# Side chains at the interface of a minibinder and an Rrf2 regulator

The target was a bacterial Rrf2 family transcriptional regulator.

Target sequence: MKISTKGRYGLRILADIALHQNGAPRLIREIAESQKLSQKYVSRIIIGLRKGGFLESIRGAHGGYRLARPASEINLLEVFEATEGKVCIIGCAECPKKCARADGCAARPVWKLLNENIKKTLAGITLEEAAKKASVSGGAHDYCI

Starting minibinder: SLEELFARLFANNGMDNLREELKESGYSYDDIQDMQDILFRAQDLLDDGEPISPELERRAMRAAPEVEAMRARRANQ

Computed backbone of the complex, before any changes:
């Protein structure tokens, strides 16, 4: 299983907005500058994040984007599934109907267990927690959190 | 192929600093915006297993070697 570029930046954009949730709604230009991305690409990712129910658009002179739900109530499994699709380390771990050998495969129970543990791990991490860890891990003393 | 070229460029998060690399190499703001959007959009489609339009493929195949050439020049300086 590999986390796509879209998935990584989707989480980074959400974390940026989460860290600024108590301030003015975030502008695309501000997110793009913080994440070192083009505004065109940020806009494209935001469309998907809005469809996933994570962001709301605020109209007006002081508008922008903010979380549609508190960051403490958003878990990384929902973020992952909105950007990557279902957690699936290998086809037979996700759905038994996909594998003709599912009933006799000695390895399938192992992959299924690992797949479920990945889902549990992601579901156990909130966006709030991830955003805090990201700012600390950066090691920077600047204020562009 | 586009896939092989992109696998090389995007390996190990190798494109995470692209905007700053282009900026330091003297690319204009508009060129940086376009190049990053083209490359990341093409990569997203590859990751999703979706077809890439001929126009996007042509633009990606122009931009990707330019990034490699820029990086090669910087490594020799």
């Amino acid at each position: 299983m590999k986390i796509s570029t879209k998935g990584r930046y989707g989480l980074r954009i959400l974390a940026d907005i989460a860290l600024h949730q108590n301030g003015a709604p975030r502008l695309i230009r501000e997110i793009a500058e913080s994440q070192k991305l083009s505004q065109k690409y940020v806009s494209r990712i935001i469309i998907g994040l809005r469809k996933g129910g994570f962001l709301e658009s605020i109209r007006g002179a002081h508008g922008g984007y903010r979380l549609a739900r508190p960051a403490s109530e958003i878990n990384l499994l929902e973020v992952f599934e909105a950007t990557e699709g279902k957690v699936c380390i290998i086809g037979c771990a996700e759905c038994p109907k996909k594998c003709a050998r599912a009933d006799g495969c000695a390895a399938r129970p192992v992959w299924k267990l690992l797949n479920e543990n990945i889902k549990k791990t992601l579901a156990g991490i909130t966006l709030e927690e991830a955003a805090k860890k990201a700012s600390v891990s950066g090691g920077a003393h600047d204020y562009c959190i | 192929s586009l896939e092989e070229l992109f696998a090389r460029l995007f390996a190990n998060n190798g494109m995470d600093n692209l905007r700053e690399e282009l900026k330091e190499s003297g690319y204009s703001y508009d060129d940086i915006q376009d190049m990053q959007d083209i490359l990341f959009r093409a990569q997203d489609l590859l990751d999703d297993g979706e077809p890439i339009s001929p126009e996007l493929e042509r633009r990606a195949m122009r931009a990707a070697p330019e990034v490699e050439a820029m990086r090669a020049r910087r490594a020799n300086q």

Every structure and binding outcome here was predicted from computed models of the two proteins together, and none was measured.

## The binder's helices and the target's Lys6 and Lys36

Predicted binding with R19K and D44L worsened sharply. In the binder's second helix, Arg19 had made a salt bridge to target Glu33, hydrogen-bonded to the Ala32 backbone and rested against Lys36. In its third helix, Asp44 had hydrogen-bonded to target Tyr41 and the Lys6 backbone. Lysine has less reach than arginine, and leucine's side chain cannot hydrogen-bond, so either change could have hurt. The variant had no reliable docked position, and the starting design remained the incumbent, the best so far.

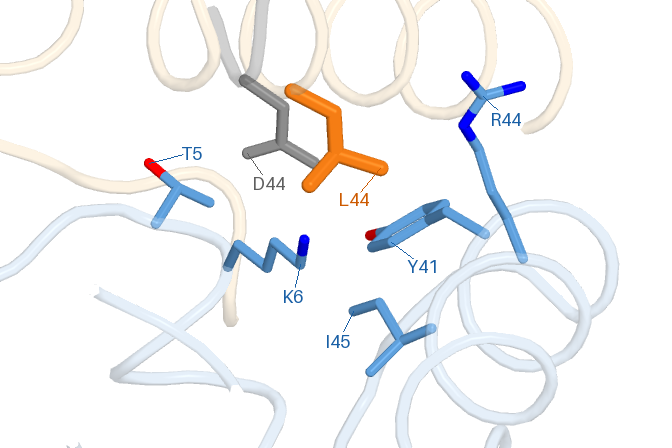
Binder substitution D44L near target Thr5, Lys6, Tyr41 and Arg44, with the old side chain gray, the new one orange and target residues blue. The close-ups each come from a single predicted structure, whose polar contacts are dashed; the text counts only contacts that most of the models share.

The binder bearing L5I and P65A was predicted to engage the target about as tightly as the incumbent did. These positions, in its first and fourth helices, made no lasting target contact before or after, which probably explains the tolerance. Neither substitution was kept.

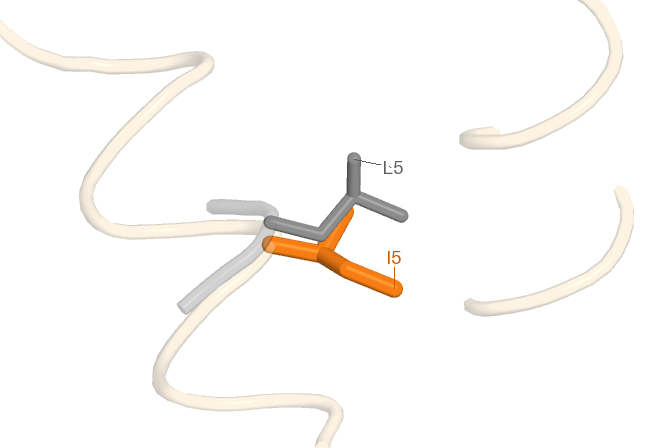
Binder substitution L5I, with no target residue near enough to draw.

Where R19H and Q43N were made, computed affinity climbed. Binder His19 still lay against target Lys36 but gave up arginine's bonds to Ala32 and Glu33, so those were apparently dispensable. In the binder's third helix, Asn43 only grazed target Thr5, as glutamine had. The contacts did not explain the gain, but both substitutions entered the incumbent.

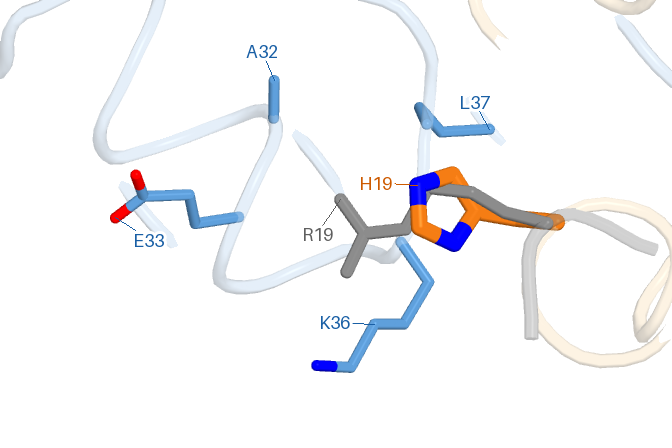
Binder substitution R19H beside target Ala32, Glu33, Lys36 and Leu37.

## Around the target's Tyr9 and Ser38

When the binder was edited by Y29S and F40I, it was predicted to bind far less strongly. Both positions sit in its third helix, where Tyr29 had hydrogen-bonded to target Gln39 and Phe40 had nestled among Thr5, Tyr9 and Tyr41. Serine may have been too short to reach, and branched isoleucine a poor replacement for a flat ring between tyrosines. No convincing complex emerged, and the pair was dropped.

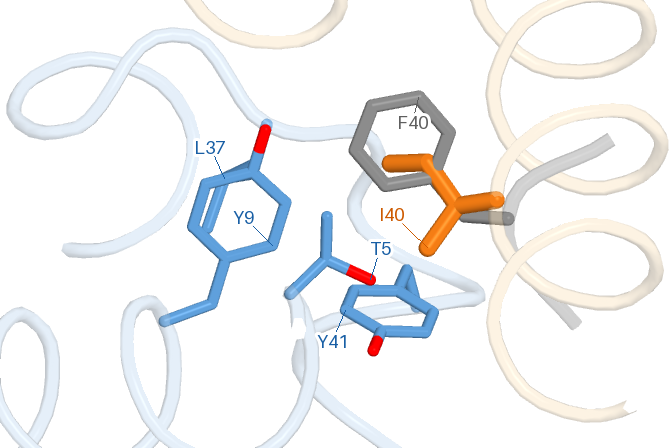
Binder substitution F40I among target Thr5, Tyr9, Leu37 and Tyr41.

Modelled binding with D16N and Q33R worsened greatly. Asp16, in a binder loop, had paired with target Arg8 and hydrogen-bonded to Tyr9. Gln33, in the binder's third helix, had lain against target Ser38 and bonded to the Gln39 backbone. Asparagine lacks the charge for a salt bridge, while arginine brings positive charge toward an already basic surface. Either might explain why the variant could not be placed reliably, and the incumbent stood.

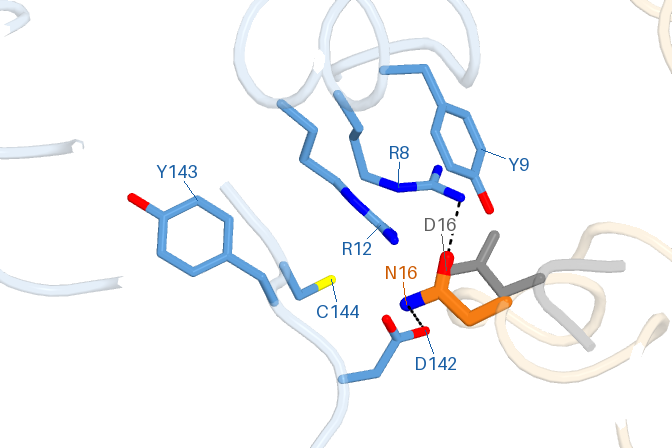
Binder substitution D16N near target Arg8, Tyr9, Arg12 and Asp142.

The binder bearing D16F and H19Q was expected to hold the target less tightly than the incumbent did. Its Phe16 touched target Cys144 instead of bonding to Arg8 and Tyr9, and binder Asn13 also stopped packing against that arginine. Binder Gln19 gained a hydrogen bond to the target's Lys36 backbone and contact with Leu37. These additions seemingly could not repay the loss around target Arg8, and neither substitution was retained.

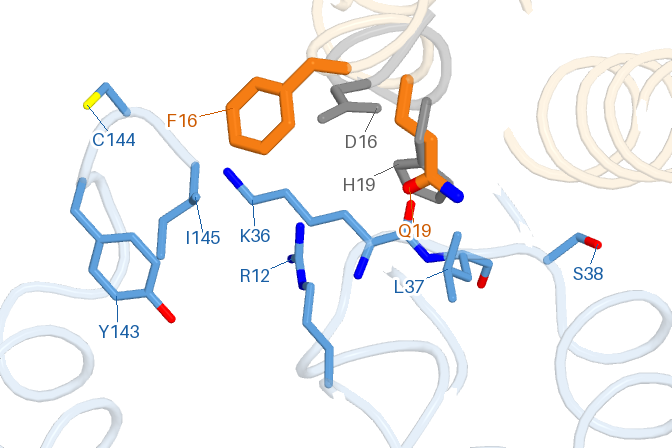
Binder substitutions D16F and H19Q with target Arg12, Lys36, Leu37 and Cys144.

Where Q36E and R41Q were made, predicted affinity slipped. Midway along the binder's third helix, Gln36 had hydrogen-bonded to the backbone of target loop residues Lys36 and Ser38 while leaning on Leu37. Glu36 engaged only Ser38, plausibly because an amide can both donate and accept hydrogen bonds, whereas a carboxylate only accepts. Binder Gln41 stayed against target Arg44 and removed a close pairing of positive charges. That looked helpful, making Q36E the likelier cause, but both were discarded.

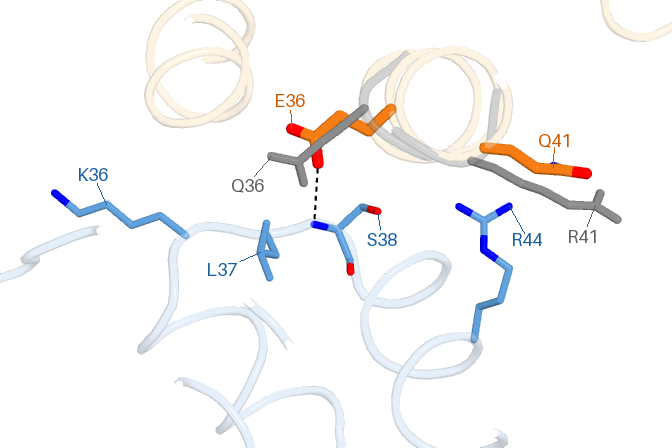
Binder substitutions Q36E and R41Q with target Lys36, Leu37, Ser38 and Arg44.

Once edited by Q33I and D34Q, the binder was predicted to bind much less strongly. Isoleucine could not reproduce the hydrogen bond from binder Gln33 to the target's Gln39 backbone, and neutral glutamine could not replace the salt bridge from binder Asp34 to target Lys40. The model settled on no trustworthy arrangement, leaving each substitution's share unclear, and the incumbent stayed.

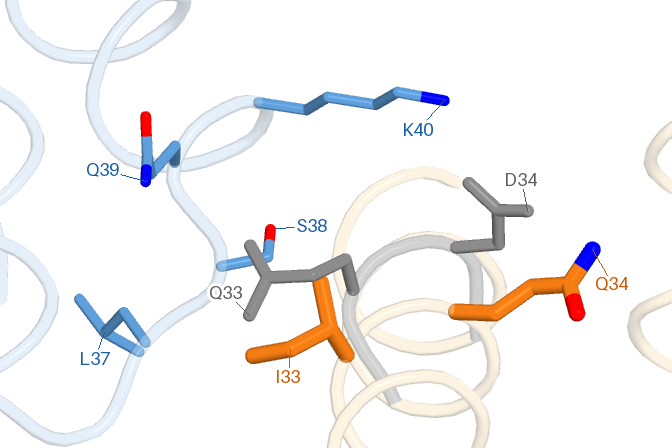
Binder substitutions Q33I and D34Q near target Leu37, Ser38, Gln39 and Lys40.

## The third helix and the target's amino terminus

Computed binding with F40Y and D47S worsened. Binder Tyr40 gained a hydrogen bond to target Tyr9 and lay against Tyr9, Leu37 and Tyr41, but lost phenylalanine's contact with Thr5. Farther along the helix, binder Asp47 had formed a salt bridge with target Lys2, whereas Ser47 found no regular partner. The lost charge pair or the altered ring packing may have outweighed the new bond, and both substitutions were set aside.

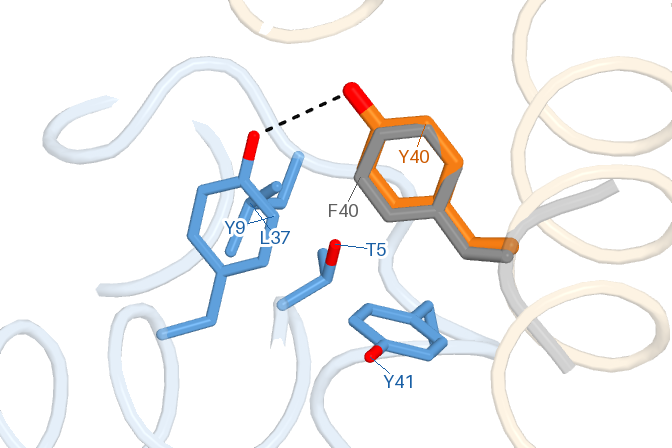
Binder substitution F40Y among target Thr5, Tyr9, Leu37 and Tyr41.

The binder bearing R41W and D47E was modelled as engaging the target more tightly than the incumbent did. Its Trp41 rested on target Arg44 without arginine's like charge. Binder Glu47, a carbon longer than aspartate, traded the salt bridge with target Lys2 for packing against Ser4 and hydrogen bonds to Thr5's backbone and side chain.

Elsewhere, binder Asn43 bonded to target Thr5 and binder Asp16 paired with target Arg12, while binder Asp34 lost its bridge to target Lys40. Reduced repulsion and a better hold on Thr5 could both have contributed, and this variant became the incumbent.

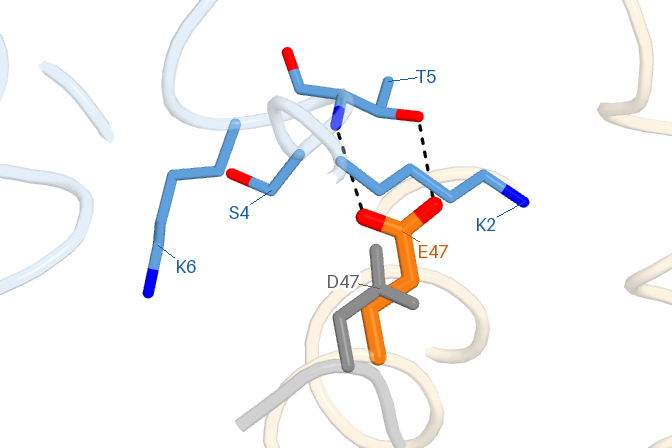
Binder substitution D47E beside target Lys2, Ser4, Thr5 and Lys6.

## Along the target from Lys36 to Arg44

Where Q33R and D48E were made, expected affinity fell. Binder Glu48 preserved aspartate's salt bridge to target Lys6. Binder Arg33, however, only brushed target Ser38 and lacked glutamine's bond to the Gln39 backbone, and binder Tyr29 lost its own bond to Gln39. The damage therefore seemed to center on position 33, consistent with the earlier variants there. Neither substitution went forward.

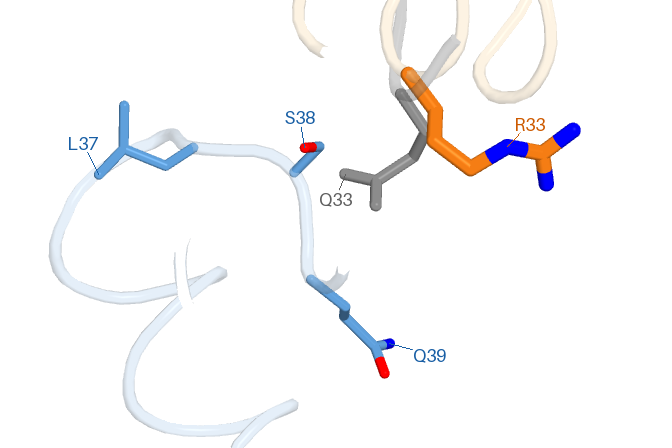
Binder substitution Q33R near target Leu37, Ser38 and Gln39.

When the binder received F10Y and Q36Y, it was predicted to bind far more weakly. Phe10, in its first helix, had scarcely reached target Thr5, whereas binder Gln36 had gripped the backbone of target Lys36 and Ser38. A bulky ring in place of that amide seemed the likelier problem, although there was no dependable complex to inspect. The incumbent was unchanged.

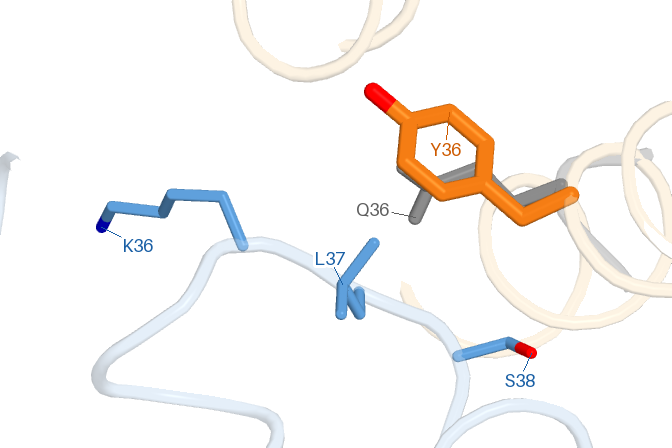
Binder substitution Q36Y, laid onto the earlier design's pose, beside target Lys36, Leu37 and Ser38.

Predicted binding with D37F and P65R improved. In the binder's third helix, Asp37 had touched target Lys40 and formed a salt bridge with Arg44. Phe37 gave up that charge pair and lay against target Lys40, Tyr41 and Arg44. Lysine and arginine have long hydrocarbon stems, which together with a tyrosine can make a good seat for a ring. Binder Arg65, like the proline before it, had no persistent target contact, so D37F was the more plausible contributor, though it was never tested alone. Both joined the incumbent.

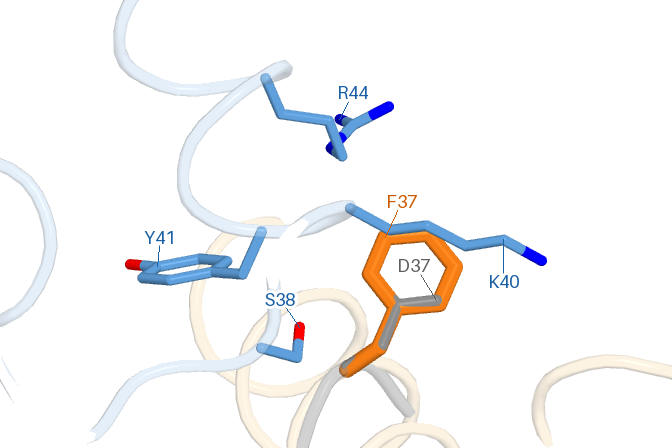
Binder substitution D37F with target Ser38, Lys40, Tyr41 and Arg44.

## Acidic side chains opposite the target's Lys6, Arg8 and Lys36

The binder bearing D16A, E20S and D44V was computed to engage the target far less tightly than the incumbent did. Its Asp16 had bonded to target Arg8, Tyr9 and Arg12, its Glu20 had paired with target Lys36, and its Asp44 had touched target Lys6 and hydrogen-bonded to Tyr41. Removing these acids together probably stripped away much of the attraction to this basic surface. The variant found no credible binding position and was dropped.

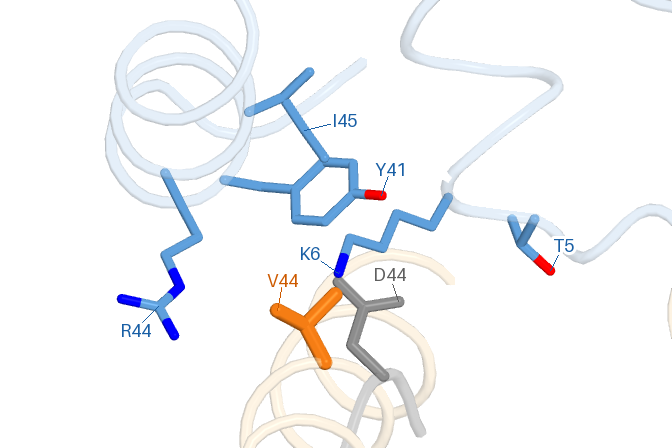
Binder substitution D44V near target Thr5, Lys6, Tyr41 and Arg44.

Where M15L, E20D and W41M were made, modelled affinity rose. In the binder's second helix, the shorter Asp20 kept the salt bridge to target Lys36 and now packed against it too. Binder Met41 lay on target Arg44 as tryptophan had, suggesting that a ring was unnecessary there. Binder loop position 15 made no sustained target contact either way, while neighboring Asp16 lost its bridge to target Arg12. The closer fit at Lys36 may have helped, but no substitution was isolated, and all three were carried forward.

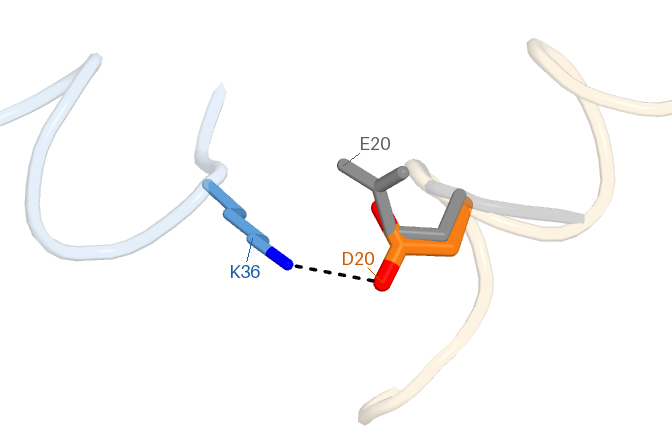
Binder substitution E20D beside target Lys36.

Edited by D20Y and D48Y, the binder was expected to bind less strongly. Its Tyr20 and Tyr48 still touched target Lys36 and Lys6, respectively, but the salt bridges were gone. A new hydrogen bond from Tyr48 to the target's Thr83 backbone apparently did not compensate. At least one of these lysines seemed to prefer an acid to a ring, and the incumbent held.

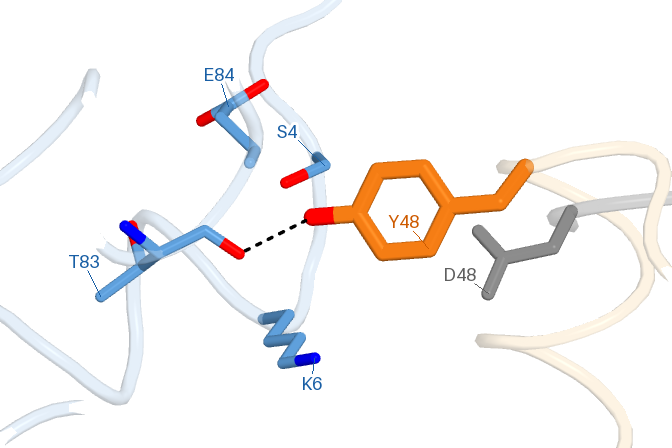
Binder substitution D48Y near target Ser4, Lys6, Thr83 and Glu84.

## The whole interface

The best design overall carried M15L, R19H, E20D, D37F, R41M, Q43N, D47E and P65R. Its predicted binding was far better than the starting design's, and its interface was modelled with confidence.

Final minibinder: SLEELFARLFANNGLDNLHDELKESGYSYDDIQDMQFILFMANDLLEDGEPISPELERRAMRAAREVEAMRARRANQ

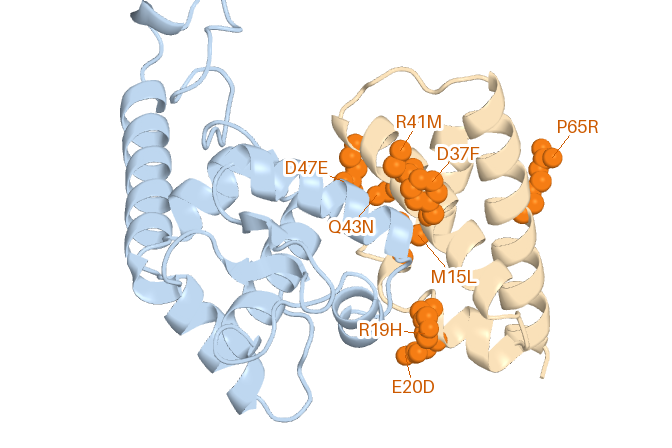
The final complex, with the target pale blue, the binder pale orange and side chains that differ from the start as orange spheres.

The predictions favored a binder that met this basic target with well-placed acids: Asp16 at target Arg8 and Tyr9, Asp20 at target Lys36, Asp44 at target Tyr41 and Asp48 at target Lys6. They also favored hydrogen-bonding side chains of suitable reach. The binder's Gln33 and Gln36 held the target backbone from Lys36 to Gln39, its Tyr29 bonded to target Gln39, and its Asn43 and Glu47 met target Thr5.

In the middle of the third helix, the models preferred nonpolar packing: Phe37 against target Lys40 and Tyr41, Phe40 among target Thr5, Tyr9, Leu37 and Tyr41, and an uncharged residue such as Met41 against target Arg44.

Because substitutions always came in groups, these preferences remain inferences. On that evidence, the predictions favored avoiding arginine at binder positions 33 and 41, leaving Gln33, Gln36 and Phe40 intact, and not trading the acids at 16, 20, 44 and 48 for neutral side chains.